Target, a TerB family tellurite resistance protein from a Cyclobacteriaceae bacterium (possibly a single domain): MEQNTYFDALLYLLRVIVYADGVFDEDEVRAIKDICKQEDVSEEYYGDFVSRTKGFSEKKMYQNGIDMIQECTLDEQLRTFAWLYKIAEVDGKVHVKEVRFLLYSLRHTDIEFAQVEKKAGELPAILV

Starting binder, a nanobody (VHH): QVQLQESGGGLVQAGGSLRLSCAASGSTSRIKITGWYRQAPGKEREFVAGIDLLGGPVYADSVKGRFTISRDNDTVYLQMNSLKPEDTAVYYCAASLSGFTWDEEDYDYWGQGTQVTVSS

Here is the predicted structure of the unmutated complex.
Amino acid sequence: MEQNTYFDALLYLLRVIVYADGVFDEDEVRAIKDICKQEDVSEEYYGDFVSRTKGFSEKKMYQNGIDMIQECTLDEQLRTFAWLYKIAEVDGKVHVKEVRFLLYSLRHTDIEFAQVEKKAGELPAILV
Amino acid sequence: QVQLQESGGGLVQAGGSLRLSCAASGSTSRIKITGWYRQAPGKEREFVAGIDLLGGPVYADSVKGRFTISRDNDTVYLQMNSLKPEDTAVYYCAASLSGFTWDEEDYDYWGQGTQVTVSS
């Protein structure tokens, strides 16, 4: 399986944002599956990613995600953060920890929150 | 507060197939990964396969291509094909709330086990 920097950066950060709050609900699971479909991340690719990251701590997952997102194009970075934004509001509730995660992660980039909001409005709806 | 119940074990001839089930009940919403371990007499318990909430599977090298793990709601299945006498063991289902490691010590809940015996 050939590795893709954008896919890996996206999956690292998606897994960290969802797993970090200690509660993992059905809407978030469905949202990640929908995002993977929208981005053409196959089930096979996701399985390979899980296998390659076996044994990684949350800290290592986050650090790898942050390191790899900086290697992505600006559009790929915006798309990633826009998907994280959509996750943070997926069940109609704003989750404080997920918003903090997003804002903290943006500090490692030149991207402002307003750019993320605009990009999120341009991406397809999830959980349709 | 999670209970795990394995089923589907039994006696099978070499080359045969079995399908194990692990039904989770109780406060299952916090389970991040579910795994199968096995222990043969006189050996240490070893990882067999695991699956996360998104259906991402992980396999031990010794079972890749022969075993398939899958998930349907709160039930995780292990389809075991091309069984060998070396697969004889008690198979344990385990669940973890952490979701980031597949290490045995990180599993919070364990089933009682189901015996799989493969005759030659």

Residues are numbered sequentially along each chain, not by an antibody scheme. All structures and effects on binding were computed rather than measured.

The target site combined helical residues, including Arg15, Tyr19, Val29, Tyr46 and Val50, with loops at Gly22–Phe24 and Lys54–Phe56. In the starting binder, CDR1 lay beside the first of these loops and CDR3 reached the second. Between them, CDR2 placed Leu53 and Leu54 on a largely hydrophobic patch, while its Asp52 formed a salt bridge with target Arg15 and a hydrogen bond with target Tyr46. The starting design served as the initial running best.

## Candidate 1: K32F

K32F was predicted to be unfavorable for binding. Binder Lys32, in CDR1, had rested against target Tyr19 and Phe24. A phenyl ring is a chemically plausible partner for these aromatics, but the variant could not be placed reliably on the target, so no contacts explained the decline. The edit was not kept.

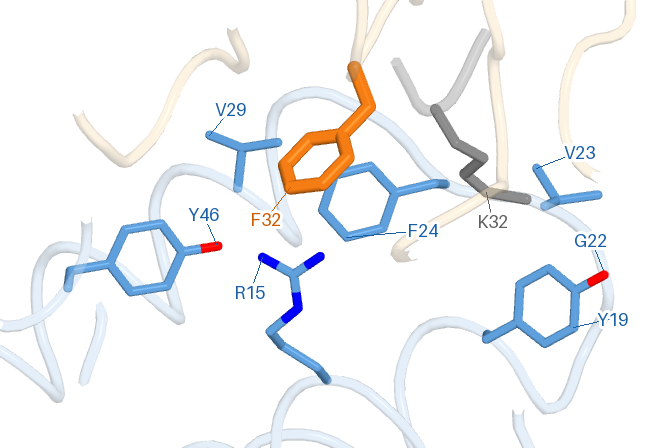
K32F near target Tyr19, Gly22 and Phe24, with the old side chain in gray, the new one in orange and target residues in blue. These views use one predicted model apiece and draw its polar contacts as dashes; the text follows the consensus of the predictions, so the two can differ.

## Candidate 2: K32F and I33F

Computationally, the binder carrying K32F and I33F bound unfavorably compared with the running best. Unlike its neighbor Lys32, binder Ile33 had made no consistent contact with the target. The binding mode with two adjacent rings was uncertain, and the second phenylalanine did not rescue the first. Both edits were dropped.

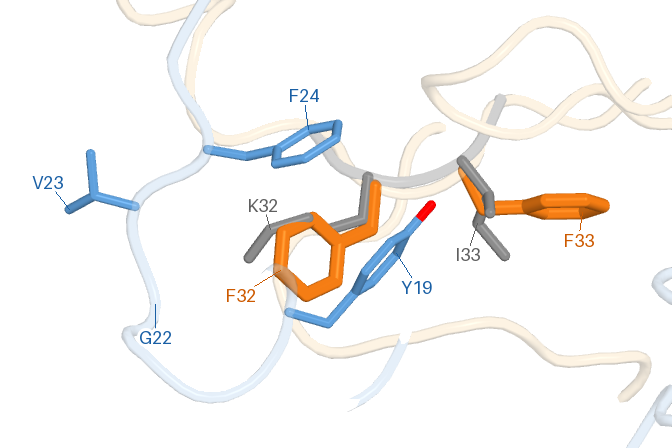
K32F and I33F, overlaid on the earlier pose, near target Tyr19, Gly22, Val23 and Phe24.

## Candidate 3: S29N and G56N

If S29N and G56N were made, binding would probably be compromised. Binder Ser29 (CDR1) had only grazed target Phe24, and binder Gly56 (CDR2) had skimmed target Tyr46, Gly47 and Val50. No dependable complex emerged. A side chain at position 56 may have crowded the target helix, but the two edits were not separated, and neither was retained.

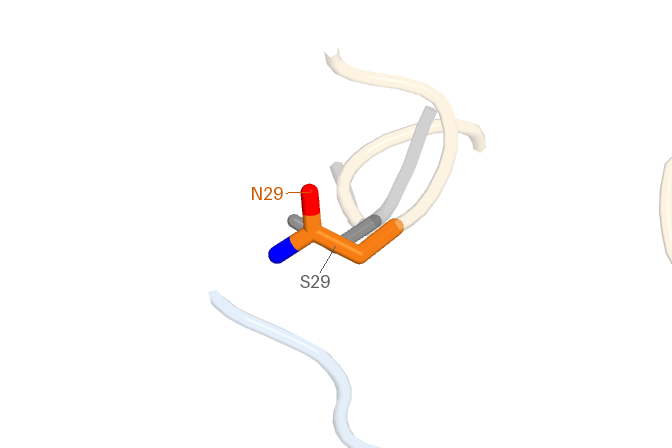
S29N, overlaid on the earlier pose, with no target residue near enough to be drawn.

## Candidate 4: R30K and D52E

The pair R30K and D52E was predicted to be unfavorable for binding. Binder Arg30 had hydrogen-bonded to the backbone of target Gly22, and binder Asp52 had engaged target Arg15 and Tyr46. Both edits preserved charge but changed the reach or shape of the charged group, which could have upset these directional interactions. The variant's pose remained unresolved, and the pair was discarded.

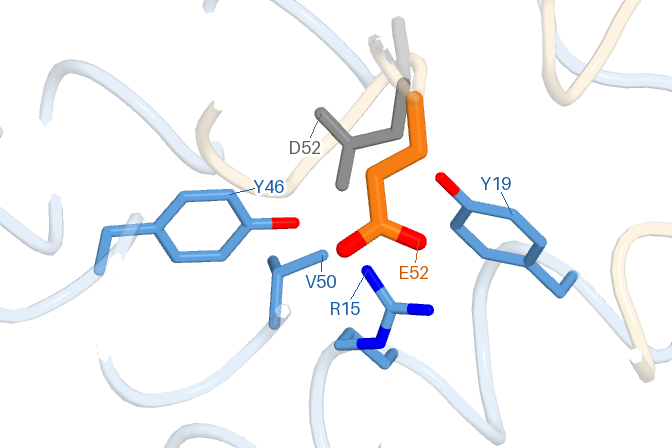
D52E, overlaid on the earlier pose, near target Arg15, Tyr19, Tyr46 and Val50.

## Candidate 5: D103N

Computationally, the binder carrying D103N bound favorably compared with the running best. Neither aspartate nor asparagine at this CDR3 position touched the target consistently, so direct contacts did not explain the gain. Removing a negative charge from an acidic stretch of the loop may have altered its conformation or electrostatics. This candidate became the running best.

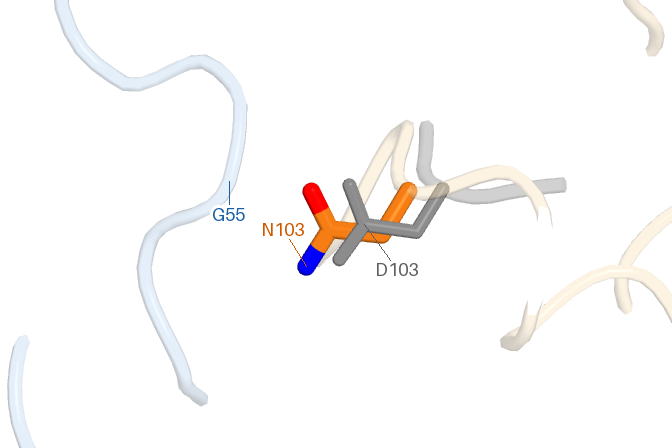
D103N beside target Gly55.

## Candidate 6: T101G

If T101G were made, binding would probably be almost unchanged. Binder Thr101 in CDR3 had leaned on target Gly55, whereas glycine made no persistent contact. The threonine side chain therefore appeared to contribute little. The running best was left as it was.

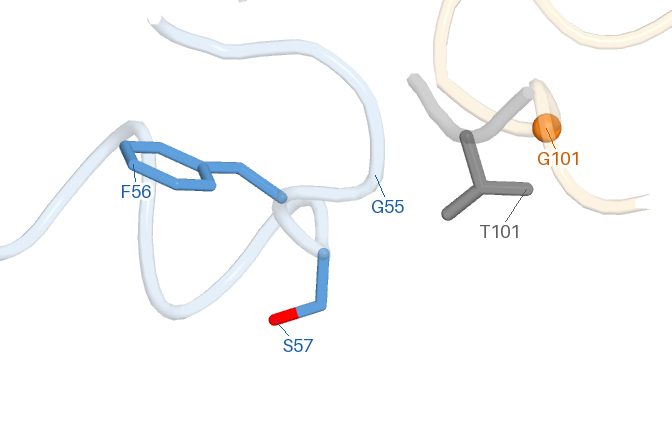
T101G beside target Gly55, Phe56 and Ser57.

## Candidate 7: L53I, P57K and T101G

Together, L53I, P57K and T101G were predicted to be favorable for binding. Binder Ile53 met the same target residues as the leucine had (Tyr19, Phe24 and Val29), keeping a hydrophobic side chain on a hydrophobic patch. Binder Lys57, like the proline, only brushed target Gly47. Binder Gly101 gave up the contact with target Gly55, and binder Leu54 lost its contact with target Lys33.

These contacts offered no clear reason for the improvement. Because T101G alone had been neutral, the gain probably involved one or both CDR2 edits. All three were carried forward.

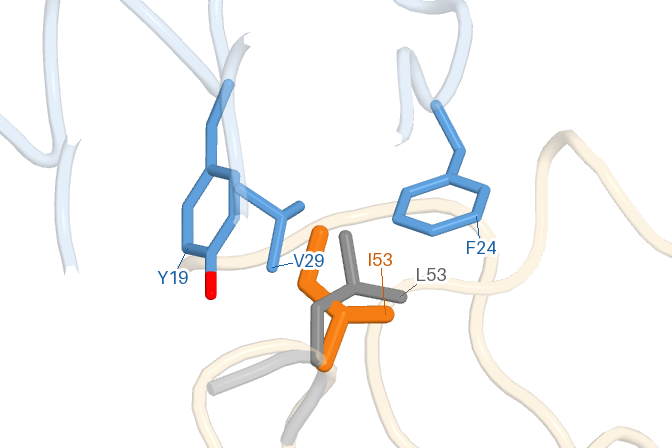
L53I against target Tyr19, Phe24 and Val29.

## Candidate 8: F100M and W102F

Computationally, the binder carrying F100M and W102F bound favorably compared with the running best. In CDR3, Met100 kept the phenylalanine's contacts with target Val16, Tyr19, Glu58 and Met61. It also lay against target Arg15 and hydrogen-bonded to it through the binder backbone, while binder Gly99 lost its own bond to that arginine. The smaller binder Phe102 retained target Val50 but not target Lys54.

Nearby, binder Gly101 formed a main-chain hydrogen bond with target Gly55, and binder Asn103 settled against the same residue. Binder Leu54 regained target Lys33. The slimmer side chains may have let CDR3 seat more closely, although neither edit could be credited alone. Both entered the running best.

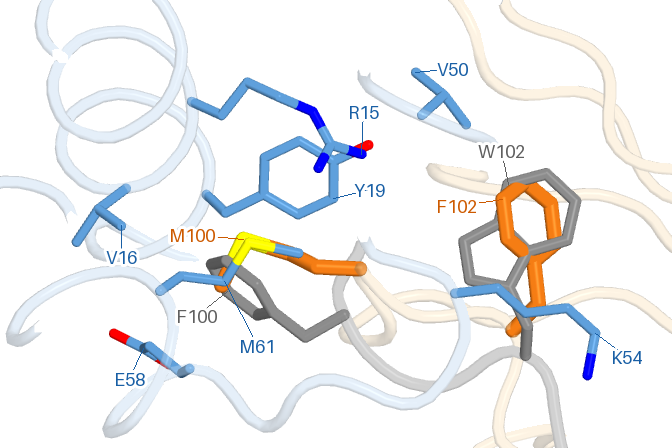
F100M and W102F among target Arg15, Val16, Tyr19, Val50, Lys54, Glu58 and Met61.

## Candidate 9: K32M, G56Y and G101F

If K32M, G56Y and G101F were made, binding would probably be severely compromised. Binder Lys32 had contacted target Tyr19 and Phe24 and hydrogen-bonded to the backbone of target Gly22, a bond that a methionine side chain could not donate. Binder Gly56 and Gly101 had lain close to the target helix and loop, respectively, where aromatic rings might not fit. Without a trustworthy model of the complex, the cause could not be assigned. None of the edits was kept.

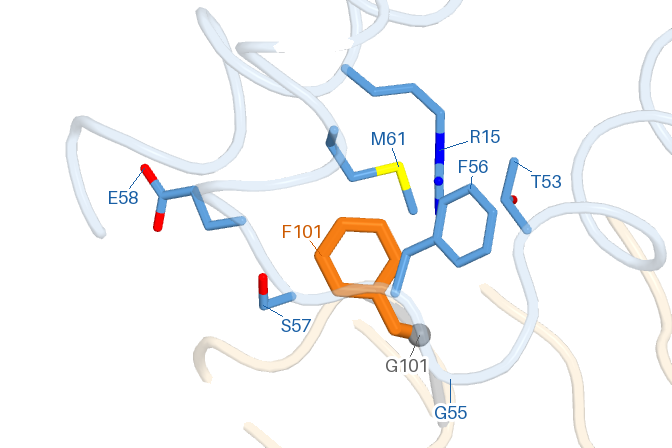
G101F, overlaid on the earlier pose, near target Arg15, Gly55, Phe56 and Glu58.

## Candidate 10: I53S, L54I and G101K

The combination of I53S, L54I and G101K was predicted to be highly unfavorable for binding. Binder Ile53 had covered target Phe24 and Val29, and binder Leu54 had nestled among target Val29, Ile32, Lys33 and Tyr46. Serine removed hydrophobic surface, isoleucine moved a branch closer to the backbone, and lysine added bulk where the binder's main chain had bonded to target Gly55. Any of these might have contributed, as no clear pose was found. The running best was unchanged.

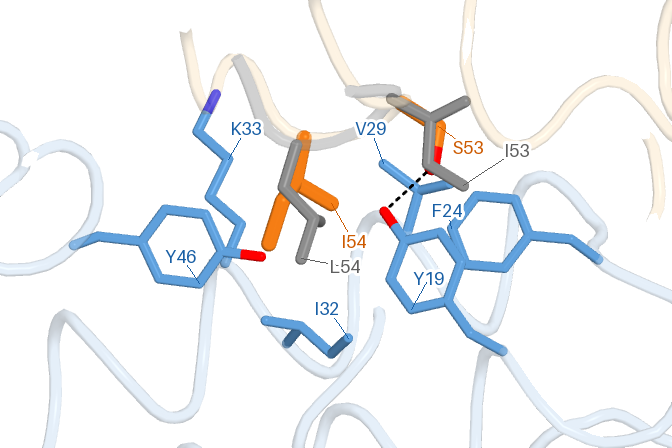
I53S and L54I near target Phe24, Val29, Ile32, Lys33 and Tyr46.

## Candidate 11: M100Y

Computationally, the binder carrying M100Y bound unfavorably compared with the running best. Binder Tyr100 still reached target Tyr19, Glu58 and Met61, but lost the methionine's contacts with target Val16 and Arg15, including the backbone hydrogen bond. Binder Leu54 also slipped away from target Lys33. Phenylalanine had reached target Val16 in earlier designs, so the added hydroxyl, as well as the rigid ring, may have hindered entry into this pocket. Methionine was retained.

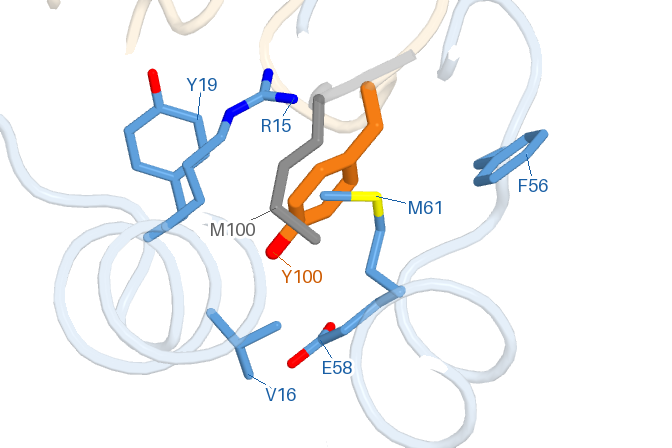
M100Y among target Arg15, Val16, Tyr19, Glu58 and Met61.

## Candidate 12: L54N and G101W

If L54N and G101W were made, binding would probably be greatly weakened. The binder adopted a different pose. Its Asn54 left the patch that leucine had occupied and lay against target Val50 and Lys54, hydrogen-bonding to their backbones and to target Thr53. Binder Trp101 abandoned target Gly55 for target Ile32, Lys33, Cys36, Glu43 and Tyr46, taking over much of the leucine's former site. That patch thus appeared to prefer a hydrophobic occupant, and the new hydrogen bonds did not compensate for the rearrangement. Both edits were dropped.

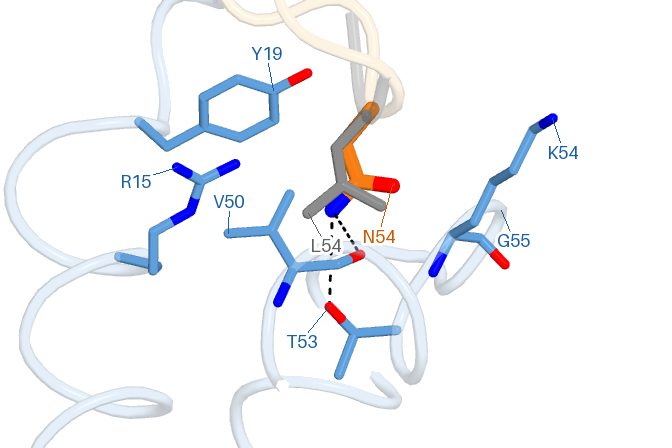
L54N near target Val50, Thr53 and Lys54, with the old binder overlaid on the new pose.

## Candidate 13: G56R

G56R was predicted to be highly unfavorable for binding. Binder Gly56 had made only glancing contact with target Tyr46 and Val50, and the arginine variant had no well-defined placement. This single edit agreed with the declines seen when asparagine or tyrosine was introduced here alongside other changes. The position probably lacked room for such side chains, or required a backbone conformation best suited to glycine. Glycine was retained.

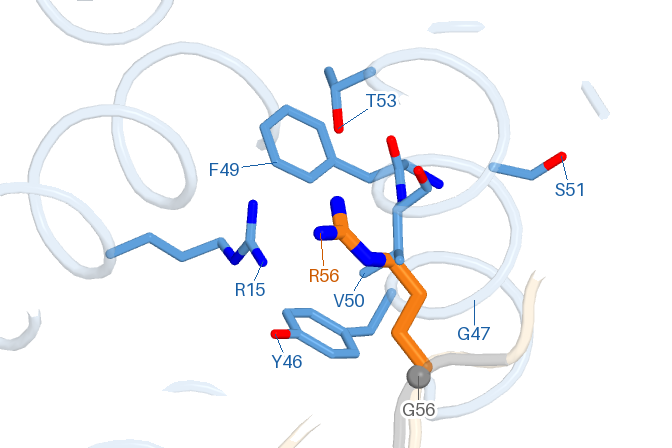
G56R, overlaid on the earlier pose, near target Tyr46, Gly47, Val50 and Ser51.

## Candidate 14: S29D

Computationally, the binder carrying S29D bound comparably to the running best. Where binder Ser29 had merely skirted target Phe24, the aspartate formed a main-chain hydrogen bond with it, but binder Lys32 lost contact with that ring. The two changes may have offset each other, and the carboxylate gained no partner of its own. The edit was not adopted.

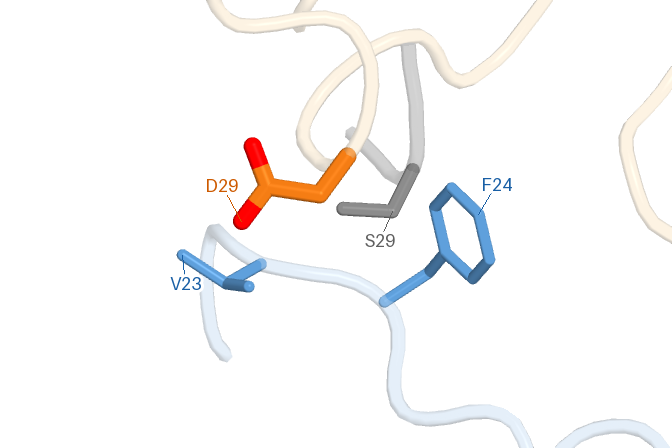
S29D beside target Val23 and Phe24.

## Candidate 15: K32F

If K32F were made in the running best, binding would probably be greatly improved. Binder Phe32 gave up the lysine's hydrogen bond to target Gly22 but lay against target Arg15 as well as Tyr19 and Phe24, an environment suited to an aromatic ring. The backbones of binder Ser29 and Ser98 gained hydrogen bonds to target Phe24 and Tyr19, respectively, and binder Phe102 reached target Lys54. Binder Ile53 lost target Val29, and binder Leu54 lost target Lys33.

The same edit had been unfavorable in the starting design, so its benefit apparently depended on the intervening changes in CDR2 or CDR3. It was kept.

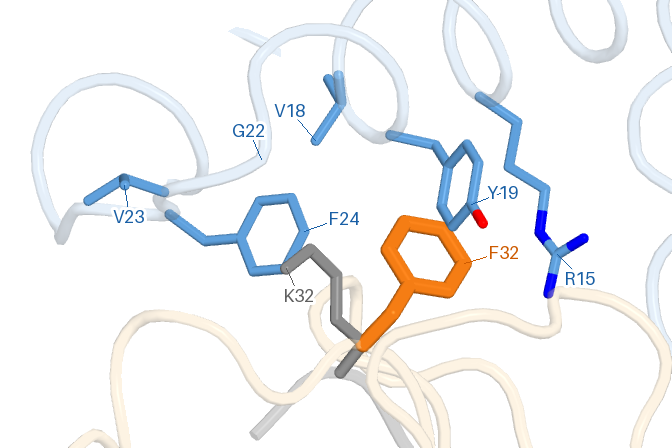
K32F against target Arg15, Tyr19 and Phe24.

## Final design and target preferences

The best design overall carried K32F, L53I, P57K, F100M, T101G, W102F and D103N. Its interface was modelled with confidence, and it was predicted to bind far better than the starting nanobody.

Final sequence: QVQLQESGGGLVQAGGSLRLSCAASGSTSRIFITGWYRQAPGKEREFVAGIDILGGKVYADSVKGRFTISRDNDTVYLQMNSLKPEDTAVYYCAASLSGMGFNEEDYDYWGQGTQVTVSS

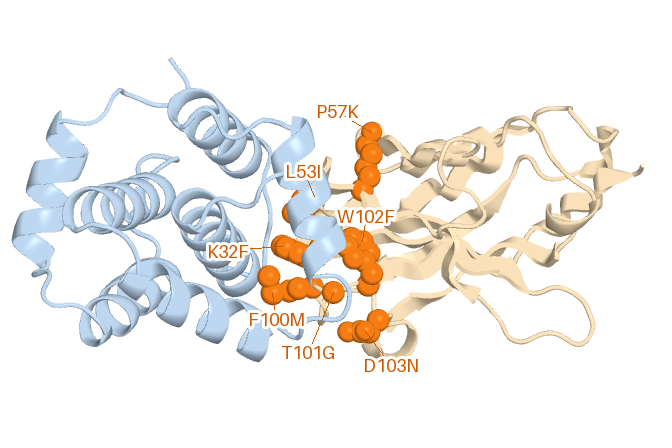
The final complex, with the target in pale blue, the binder in pale orange and side chains that differ from the start as orange spheres.

The predictions favored a binder that surrounded target Arg15 and Tyr19. Binder Asp52 supplied the salt bridge to the arginine and a hydrogen bond to target Tyr46, while a flexible methionine at binder position 100 reached target Val16 and Met61. Phenylalanine at binder position 32 covered target Arg15, Tyr19 and Phe24, but helped only in the remodelled binder.

On either side, the favored designs offered hydrophobic side chains: binder Ile53 for target Phe24, binder Leu54 for target Val29, Ile32 and Tyr46, and binder Val58 and Phe102 for target Val50 and Lys54, the last also met by framework Phe47. The target loops were held through backbone hydrogen bonds, from binder Ser29 to target Phe24 and from binder Gly101 and Asn103 to target Gly55. Asparagine was preferred to aspartate at binder position 103.

The predictions argued against replacing binder Gly56 with a large side chain and against tyrosine at binder position 100. Bulky residues at binder position 101 and polar residues at 53 or 54 also appeared best avoided, although these were tested only in combination with other edits.